Reading mutations in a nanobody against shikimate kinase

Target, shikimate kinase from an unclassified Flavobacterium: MKKIVLLGYMGCGKSTIAKSLSQKKQIPFIDLDEYIEEKAKLSVKAIFEQLGEIKFRKMEHEAFVELLQLNQSIIIGLGGGTPCYANNHELLKGENVEAIYLKASIATLFSRLSPNKSKRPLIAHMNDEQMKEFIAMHLFERSYFYNQATYVVSVDERTIEQTVVDIEAVLA

Starting nanobody (each chain numbered sequentially): EVQLVESGGGLVQTGDSLRLSCAASGSISSIDVTAWFRQAPGKQRELVARVLSDGSTEYADFAKVRFTISRDTAKQTVYLQMSSLRPEDTAVYYCAVRYSAYPYWGQGTQVTVSS

Co-folded model of the target and the binder:
């Protein structure tokens, strides 16, 4: 029972890639944040605001472990922060886990995040230069955790279909 | 840093055989997963066959009977023996390898099967 785990910085295209991979391989896709929201009956934002970050990260870890233990093959899409907390990066190396870091350049991330920055509180009020600098610093802080993934696939200058083919090339 | 060179493609007739080769060069210590993909005009690139790190092989359904993948680890070369070729096998064939966690691709070799 193979667990394909997709991770990467916000704006890397993880959900769209995961859905396309799911259709091509006929393996169900589960978004971890959506899974948490279904169980809690609260949005991730509401969980942070009402219960706090520590509680959210505990819920996130428990949900990730639960999905990794399902008796079926699944594709799991992680939130951008998931690998960085609660030693979740160690779960990426588990038996039958194929973790793929969807790697995007700062330029790619900026271009994908800029049109909808108002929906992301961390960047909503930044100008272009502030936003690029924030992405660079934030990605640098997270890079250790993302690089704990088993495989790396670039999303730069790739269609969704091309990215899915690259994923297939690295899977066992 | 890894270069893959496919060879052996060409124009053949229905029923013919071809052997494709993919030689890896550059700064490689080892290659653990090797594969052939193909892309016909207007279609998505699809897996044909792969050799896994343990030496076992996997084939797409259309390839199971007519194609054989093999690997010469000493030469860092992977082969695709294609027999009983059909017009629907017409495609660009791509070699792919997994090295240091990343996928690497060749530029492809054209196989054209006429009726």
């Amino acid at each position: 029972m193979k667990k394909i785990v997709l991770l990467g910085y916000m704006g890397c295209g993880k959900s769209t890639i995961a859905k396309s991979l799911s259709q091509k391989k006929q393996i169900p896709f589960i978004d971890l944040d959506e899974y948490i929201e279904e169980k809690a009956k609260l949005s991730v934002k509401a969980i942070f605001e009402q219960l706090g970050e520590i509680k959210f990260r505990k819920m996130e870890h428990e949900a990730f472990v639960e999905l990794l233990q399902l008796n079926q093959s699944i594709i799991i899409g992680l939130g951008g922060g998931t690998p960085c907390y609660a030693n979740n990066h160690e779960l990426l190396k588990g038996e039958n886990v194929e973790a793929i870091y969807l790697k995007a350049s700062i330029a790619t991330l900026f271009s994908r995040l800029s049109p909808n920055k108002s929906k992301r509180p961390l960047i909503a009020h930044m100008n272009d230069e502030q936003m690029k600098e924030f992405i660079a610093m934030h990605l640098f802080e997270r890079s250790y955790f993302y690089n704990q993934a088993t495989y790396v696939v670039s999303v730069d200058e790739r269609t969704i279909e091309q990215t899915v083919v690259d994923i297939e090339a690295v899977l066992a | 840093e890894v270069q893959l060179v496919e060879s052996g493609g060409g124009l053949v007739q229905t029923g013919d055989s071809l052997r494709l080769s993919c030689a890896a060069s550059g700064s490689i210590s080892s290659i653990d997963v090797t594969a052939w993909f193909r892309q016909a005009p207007g279609k998505q690139r699809e897996l044909v066959a792969r050799v896994l790190s343990d030496g076992s092989t996997e084939y797409a359904d259309f390839a199971k009977v007519r194609f054989t993948i093999s690997r010469d680890t000493a030469k860092q070369t992977v082969y695709l023996q294609m027999s009983s070729l059909r017009p629907e096998d017409t495609a660009v064939y791509y070699c792919a390898v997994r090295y240091s966690a990343y996928p690497y691709w060749g530029q492809g070799t054209q196989v054209t099967v006429s009726s």

Every structure and outcome here is a computed prediction, not a laboratory measurement.

Q: The starting design is our first reference. Its Glu58, in CDR2, makes no steady contact with the target. Does Glu58→Gly leave predicted binding unchanged?

A: No, it falls sharply, and the model cannot place the nanobody reliably. Contacts do not explain this, though glycine's flexibility might loosen the nanobody's own structure. The mutation is dropped.

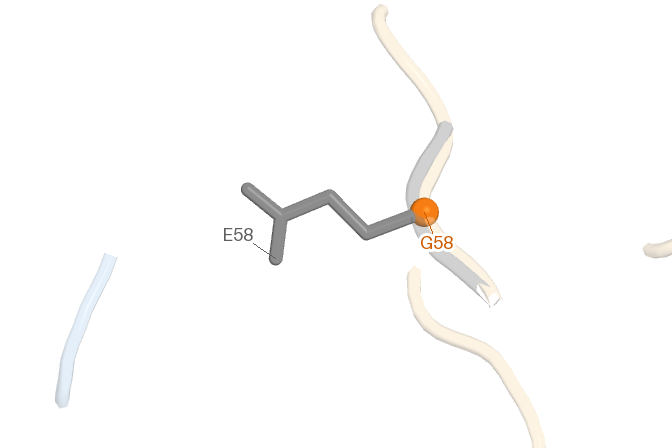
Glu58→Gly on the reference pose, with the old side chain gray, the new one orange, and no target residue (otherwise blue) near enough to draw. Throughout, dashed lines are the polar contacts of just the one model drawn; the text follows the consensus of the predictions, so the two can differ.

Q: In CDR3, Tyr102 rests against target Val152, and Pro103 against target Asp166 and Val170. If only gains in predicted binding are worth keeping, does Tyr102→Gln + Pro103→Leu qualify?

A: It doesn't; predicted binding drops steeply and the pose becomes uncertain. Losing proline's rigid ring may unsettle the loop, but either mutation could be responsible.

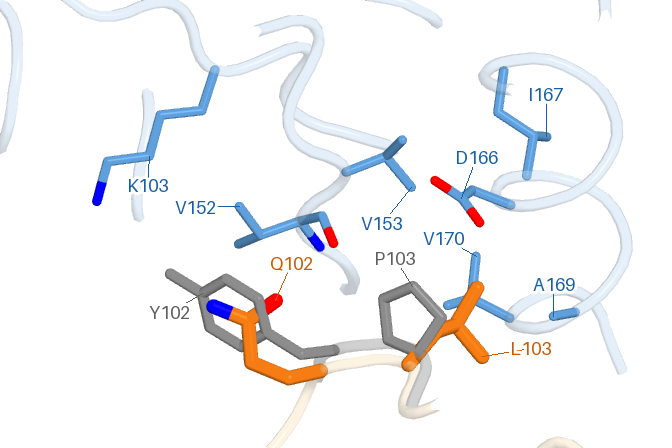
Tyr102→Gln + Pro103→Leu on the reference pose, near target Val152, Asp166 and Val170.

Q: Would Pro103→Trp alone, changing the residue that meets target Asp166 and Val170, make the modelled binding worse or better?

A: Much worse, with no dependable pose. Proline probably fixes the bend of CDR3 while fitting snugly against the target's last helix, and a bulky indole is ill suited to either job.

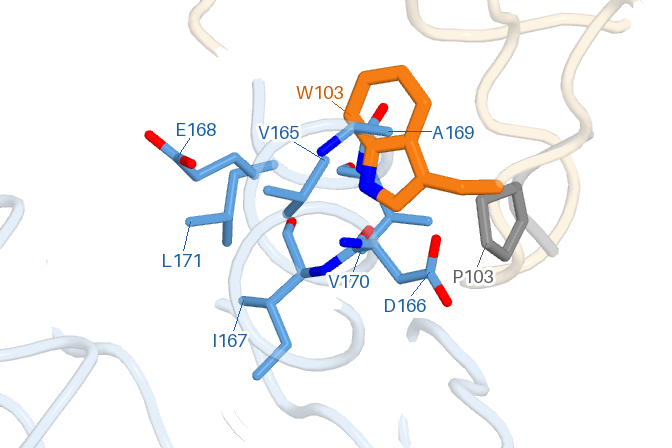
Pro103→Trp on the reference pose, near target Asp166, Ala169 and Val170.

Q: Leu52 in CDR2 touches Ala172, the target's last residue, and Tyr102 touches target Val152. Does Leu52→Met + Tyr102→Phe disrupt the predicted association?

A: Yes, severely, and no clear binding mode remains. Both mutations are conservative, one reshaping a nonpolar chain and the other removing a hydroxyl, so the contacts offer no obvious explanation.

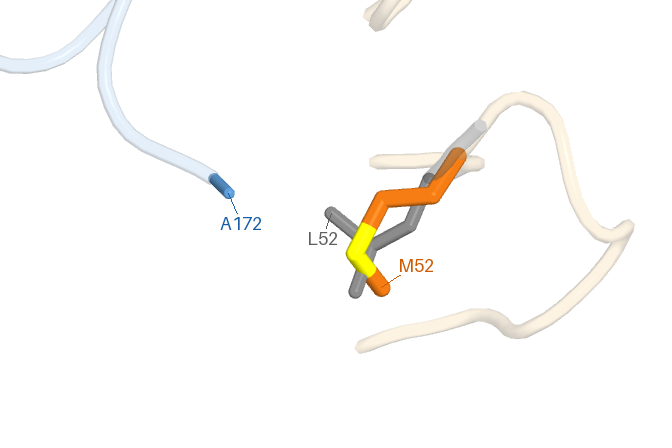
Leu52→Met on the reference pose, near target Ala172.

Q: Pro103 lies against the target's acidic Asp166 and nonpolar Val170. Is Pro103→Lys predicted to strengthen or weaken binding?

A: It is predicted to weaken it greatly, leaving the placement unresolved. Lysine could in principle pair with the aspartate, but this position seems to need proline's shape more than a complementary charge.

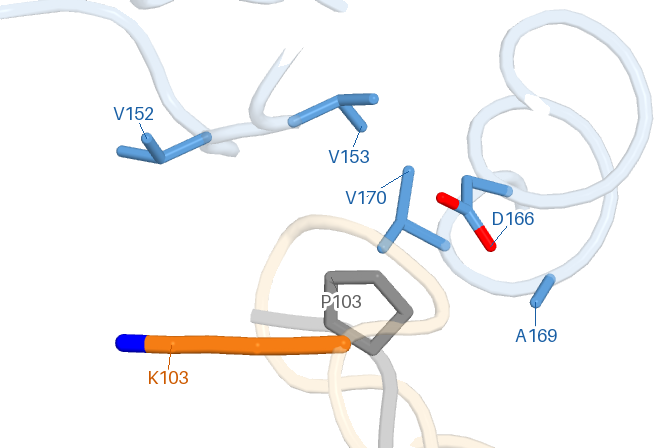
Pro103→Lys on the reference pose, near target Asp166 and Val170.

Q: In CDR3, Arg98 lies against target Tyr151 and Val170, hydrogen bonding to the tyrosine and to the valine's backbone. Ala101 forms a backbone-to-backbone hydrogen bond with target Val152. Would Arg98→Met + Ala101→Leu be expected to bind less well than the reference?

A: Yes, far less well, and without a trustworthy pose. Methionine cannot donate arginine's hydrogen bonds, and leucine may crowd the target's strand. Their effects cannot be separated here.

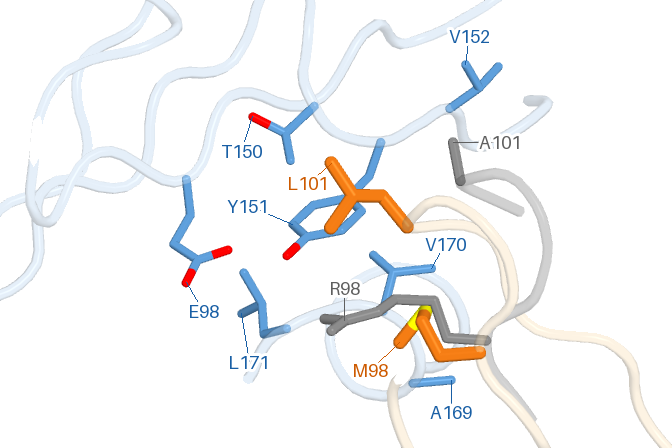
Arg98→Met + Ala101→Leu on the reference pose, near target Tyr151, Val152 and Val170.

Q: Ser29 in CDR1 has no lasting target contact, while Tyr102 leans on target Val152. Does Ser29→Ala + Tyr102→Arg leave predicted binding where it was?

A: No, it goes up, and this mutant becomes the reference. Ala29 stays clear of the target. Arg102 keeps the Val152 contact, plausibly through its long aliphatic stem, but brings a positive charge near target Lys103. The nanobody's Arg50 also loses a hydrogen bond to the backbone of target Glu168. These changes do not account for the gain, and neither mutation can take sole credit.

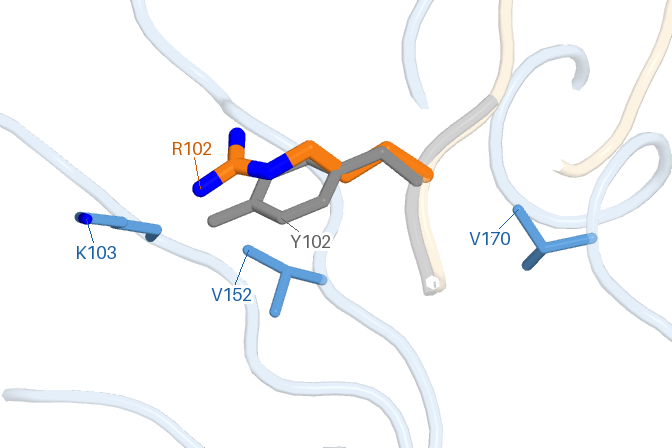
Tyr102→Arg beside target Lys103, Val152 and Val170.

Q: Arg50 in CDR2 still hydrogen bonds to the backbone of target Leu171, and Ala96 in CDR3 just grazes target Ala169. Does Arg50→Gly + Ala96→Tyr earn a place by improving predicted binding?

A: It doesn't; predicted binding falls heavily and the model finds no convincing complex. Glycine gives up the side-chain hydrogen bond, while tyrosine may be too large for the space beside the helix.

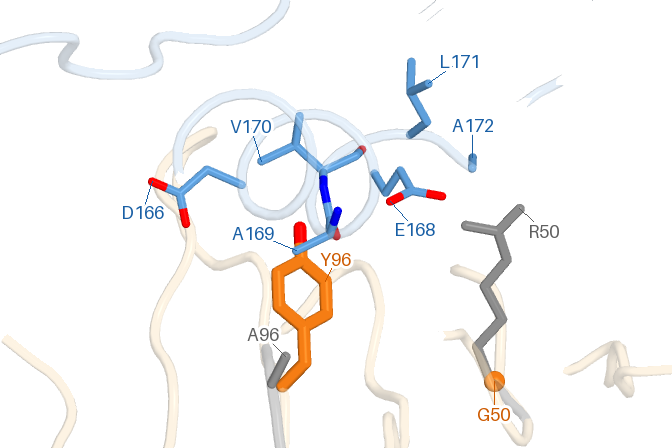
Arg50→Gly + Ala96→Tyr on the reference pose, near target Ala169 and Leu171.

Q: Arg50 and Leu52 meet the end of the target chain, at Leu171 and Ala172 respectively. Would Arg50→Phe + Leu52→Phe make the modelled binding worse or better?

A: Worse, and the nanobody adopts a different pose. Phe50 now sits against target Ile106, Ala136 and Phe140, with Phe52 against target Lys103. The rings apparently find another partly nonpolar patch, which does not make up for the original interface. The reference stands.

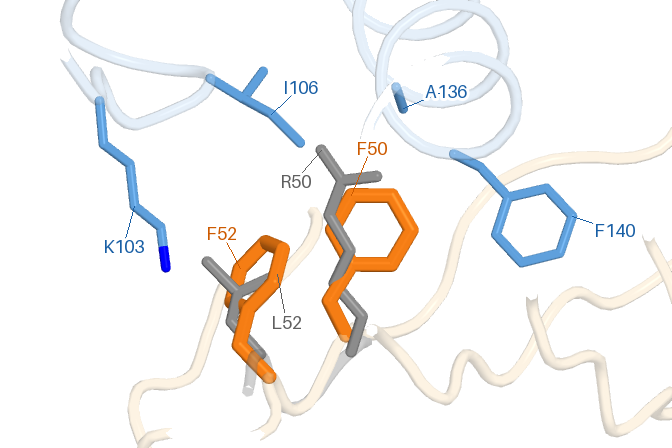
Arg50→Phe + Leu52→Phe, with the old binder laid onto the new pose, near target Lys103, Ile106, Ala136 and Phe140.

Q: Ala101 now touches target Tyr151 as well as bonding to the backbone of target Val152. Does Ala101→Gly disrupt the predicted association?

A: No, it promotes it, and the mutant becomes the reference. Gly101 loses the Tyr151 contact but keeps the hydrogen bond. Removing the methyl group may let the two backbones meet more comfortably, which would also fit the poor result of the mutant carrying leucine here.

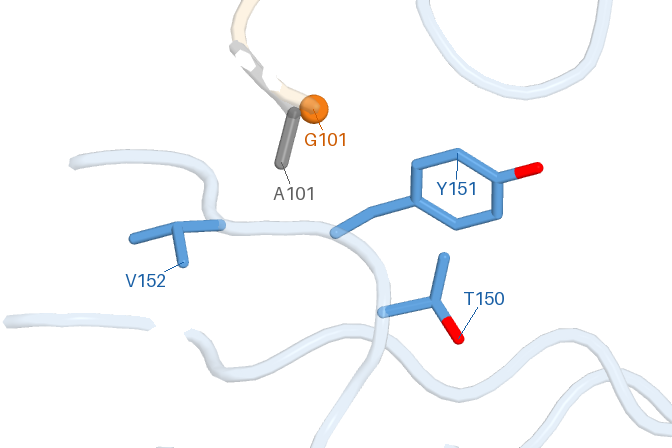
Ala101→Gly beside target Thr150, Tyr151 and Val152.

Q: Arg98 contacts target Tyr151 and Val170 and bonds to the latter's backbone, while Pro103 meets target Asp166 and Val170. Is Arg98→Asn + Pro103→Ile predicted to strengthen or weaken binding?

A: The prediction is much weaker binding, with an unreliable pose. Asparagine can donate hydrogen bonds but probably lacks the reach, and isoleucine lacks proline's backbone constraint. Either loss might suffice.

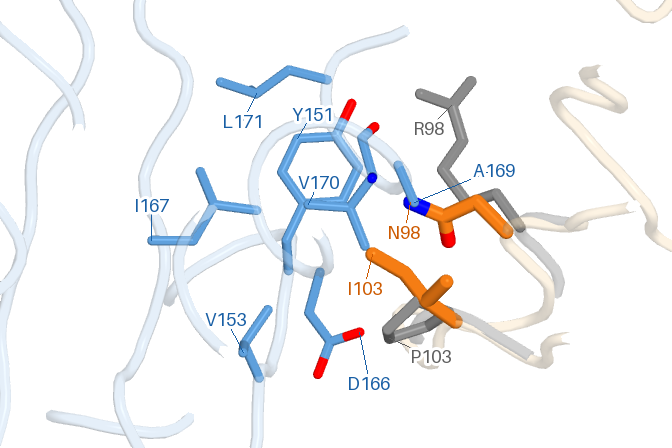
Arg98→Asn + Pro103→Ile on the reference pose, near target Tyr151, Asp166 and Val170.

Q: Arg98 spans target Tyr151 and Val170, and Arg102 rests on target Val152, near target Lys103. Would Arg98→Gly + Arg102→Lys be expected to bind less well than the reference?

A: Yes, by a wide margin, and no firm pose emerges. Lysine preserves the charge at 102, whereas glycine removes the whole side chain at 98, making that the likelier, though unproven, cause.

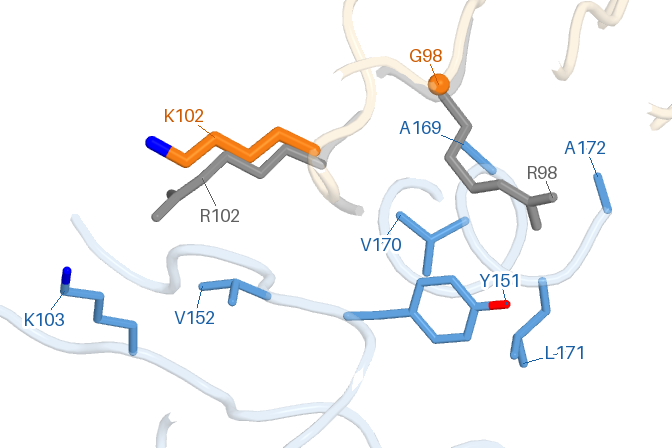
Arg98→Gly + Arg102→Lys on the reference pose, near target Lys103, Tyr151, Val152 and Val170.

Q: Val33 in CDR1 only brushes target Ala172. Arg50 now lies against that residue and bonds to its backbone and to that of Leu171. Does Val33→Ala + Arg50→Lys leave predicted binding unchanged?

A: No, it drops sharply and the placement is doubtful. Lysine keeps the charge but lacks arginine's broad, flat array of hydrogen-bond donors. Alanine may also withdraw what little support position 33 gave.

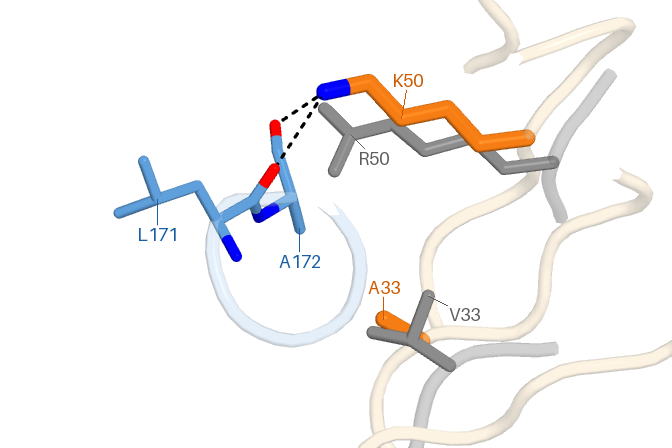
Val33→Ala + Arg50→Lys near target Leu171 and Ala172.

Q: Also in CDR1, Ser30 has no steady target contact, while Val33 just reaches target Ala172. If predicted binding has to improve, does Ser30→Gly + Val33→Met qualify?

A: It qualifies; predicted binding rises greatly, giving a new reference. Met33 settles against Ala172, Gly30 stays off the target, and framework Gln44 trades its contact with target Glu161 for one with Lys24. Methionine's longer nonpolar chain plausibly closes a gap, although glycine could contribute by reshaping the loop.

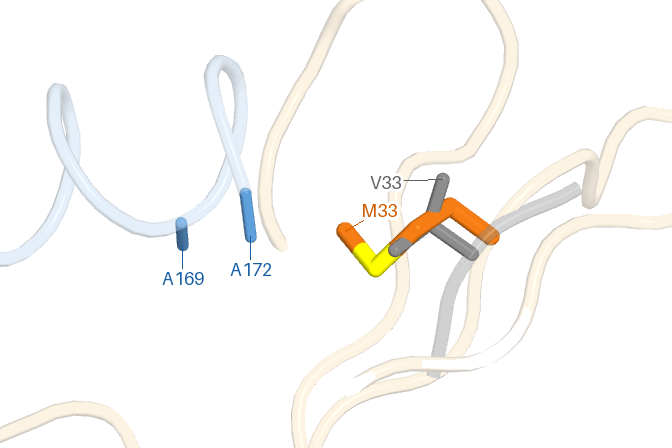
Val33→Met beside target Ala169 and Ala172.

Q: Neither Ile28 in CDR1 nor Glu58 in CDR2 holds a contact with the target. Would Ile28→Thr + Glu58→Gly make the modelled binding worse or better?

A: Far worse, with no settled pose. Glu58→Gly did the same alone, so it may be enough to explain the loss, and we learn little about Thr28.

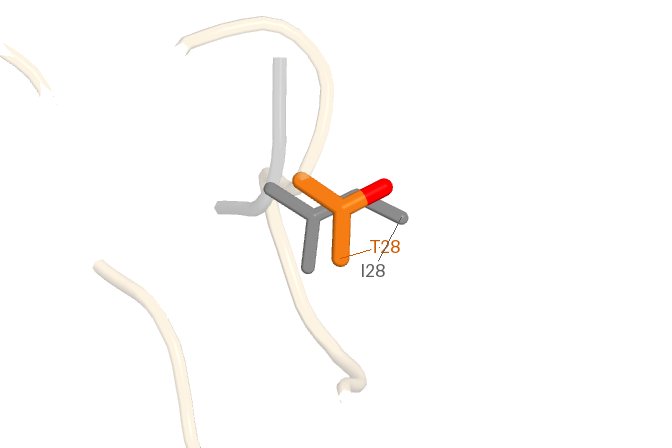
Ile28→Thr on the reference pose, with no target residue near enough to draw.

Q: Ala35 in CDR1 has no regular target contact, while Arg50 rests against target Ala172 and bonds to its backbone. Does Ala35→Phe + Arg50→His disrupt the predicted association?

A: Yes, strongly, and the model loses confidence in the complex. Histidine is shorter than arginine and usually uncharged, so it may miss the chain end. Phenylalanine could also crowd neighboring nanobody residues.

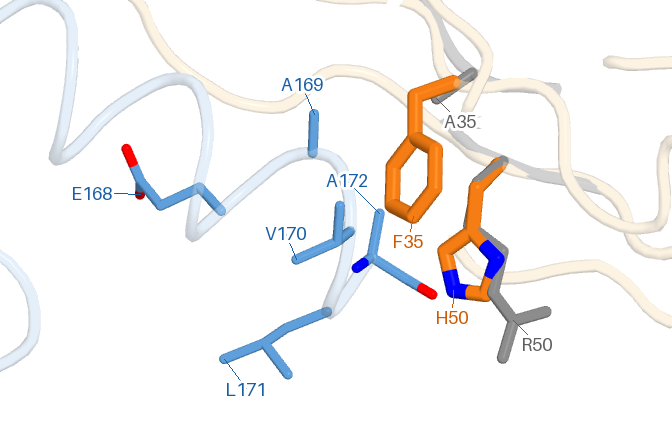
Ala35→Phe + Arg50→His on the reference pose, near target Ala169, Leu171 and Ala172.

Q: Tyr99 in CDR3 makes no steady target contact, and Arg102 touches target Val152 close to the like-charged Lys103. Is Tyr99→Arg + Arg102→Gln predicted to strengthen or weaken binding?

A: Neither; predicted binding stays about the same, so the reference is kept. Arg99 does not engage the target, and Gln102 retains the Val152 contact without the unfavorable charge pairing.

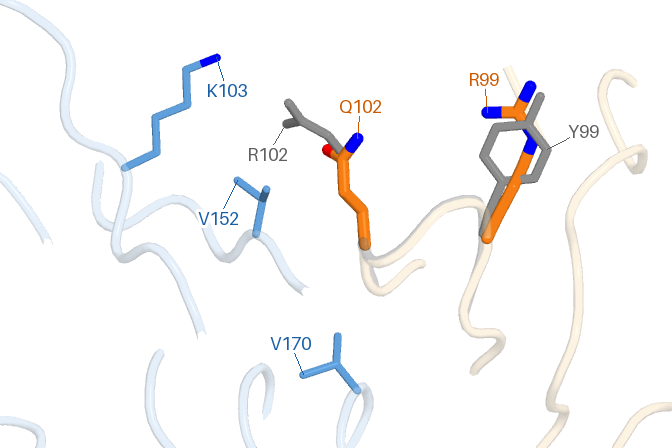
Tyr99→Arg + Arg102→Gln, with target Lys103, Val152 and Val170.

Q: Would Tyr99→Arg alone, at that same non-contacting position, be expected to bind less well than the reference?

A: Yes, far less well, although Arg99 again stays off the target. Comparing the two mutants suggests that Arg102→Gln offsets the cost of Arg99, perhaps by relieving excess positive charge in CDR3 and near target Lys103. Direct contacts do not explain the cost itself.

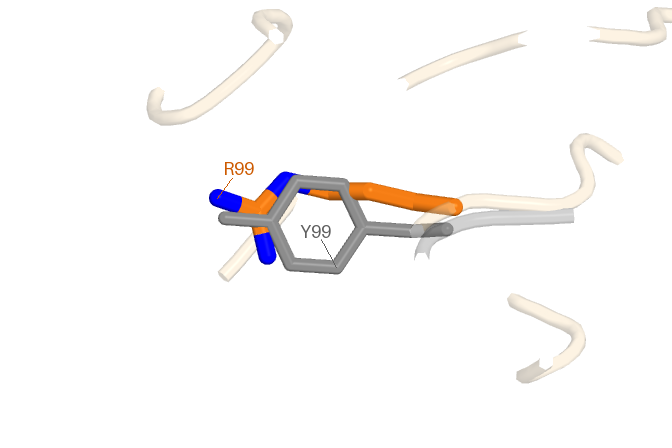
Tyr99→Arg, with no target residue near enough to draw.

The best design carries Ser29→Ala + Ser30→Gly + Val33→Met + Ala101→Gly + Tyr102→Arg. It has a confidently modelled interface and is predicted to bind far better than the starting nanobody.

Final sequence: EVQLVESGGGLVQTGDSLRLSCAASGSIAGIDMTAWFRQAPGKQRELVARVLSDGSTEYADFAKVRFTISRDTAKQTVYLQMSSLRPEDTAVYYCAVRYSGRPYWGQGTQVTVSS

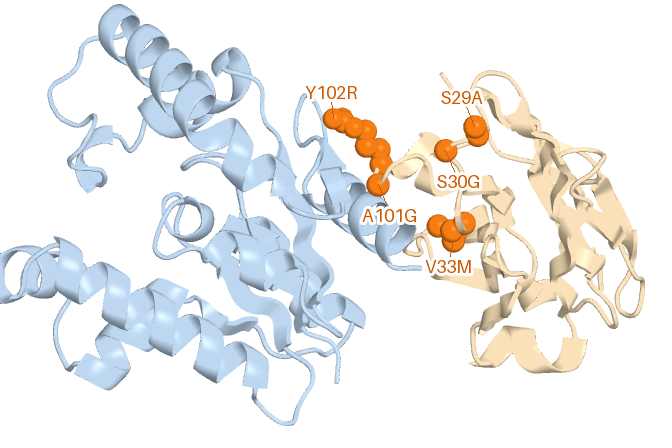
The final complex, with the target pale blue, the nanobody pale orange and the mutated side chains as orange spheres.

So what does this target want? The predictions favor a binder that covers its last helix, the chain end and the strand holding Tyr151 and Val152. In CDR3, they favor Arg98 for reaching target Tyr151 and Val170, a minimal Gly101 for backbone pairing with Val152, and a rigid Pro103 against Asp166 and Val170. Position 102 can meet Val152 with arginine or, at least alongside Arg99, glutamine, so positive charge there seems optional.

Around target Ala172, the predictions favor Arg50 as a hydrogen-bond donor and a long nonpolar Met33, which arrived together with Gly30. The framework, never mutated here, supplies the rest: Phe37, Leu47 and Trp105 cover the helix and chain end, Trp105 bonds to target Asp166, and Gln44 and Arg45 meet target Lys24.

The predictions disfavor replacing Pro103, and every mutant lacking Arg50 or Arg98 also fares worse, though always with a second mutation. Bulky additions at 35, 96 and 101 are suspect with the same caveat. Glu58→Gly and Tyr99→Arg on its own are also best avoided, showing that a residue can matter to predicted binding without steadily touching the target.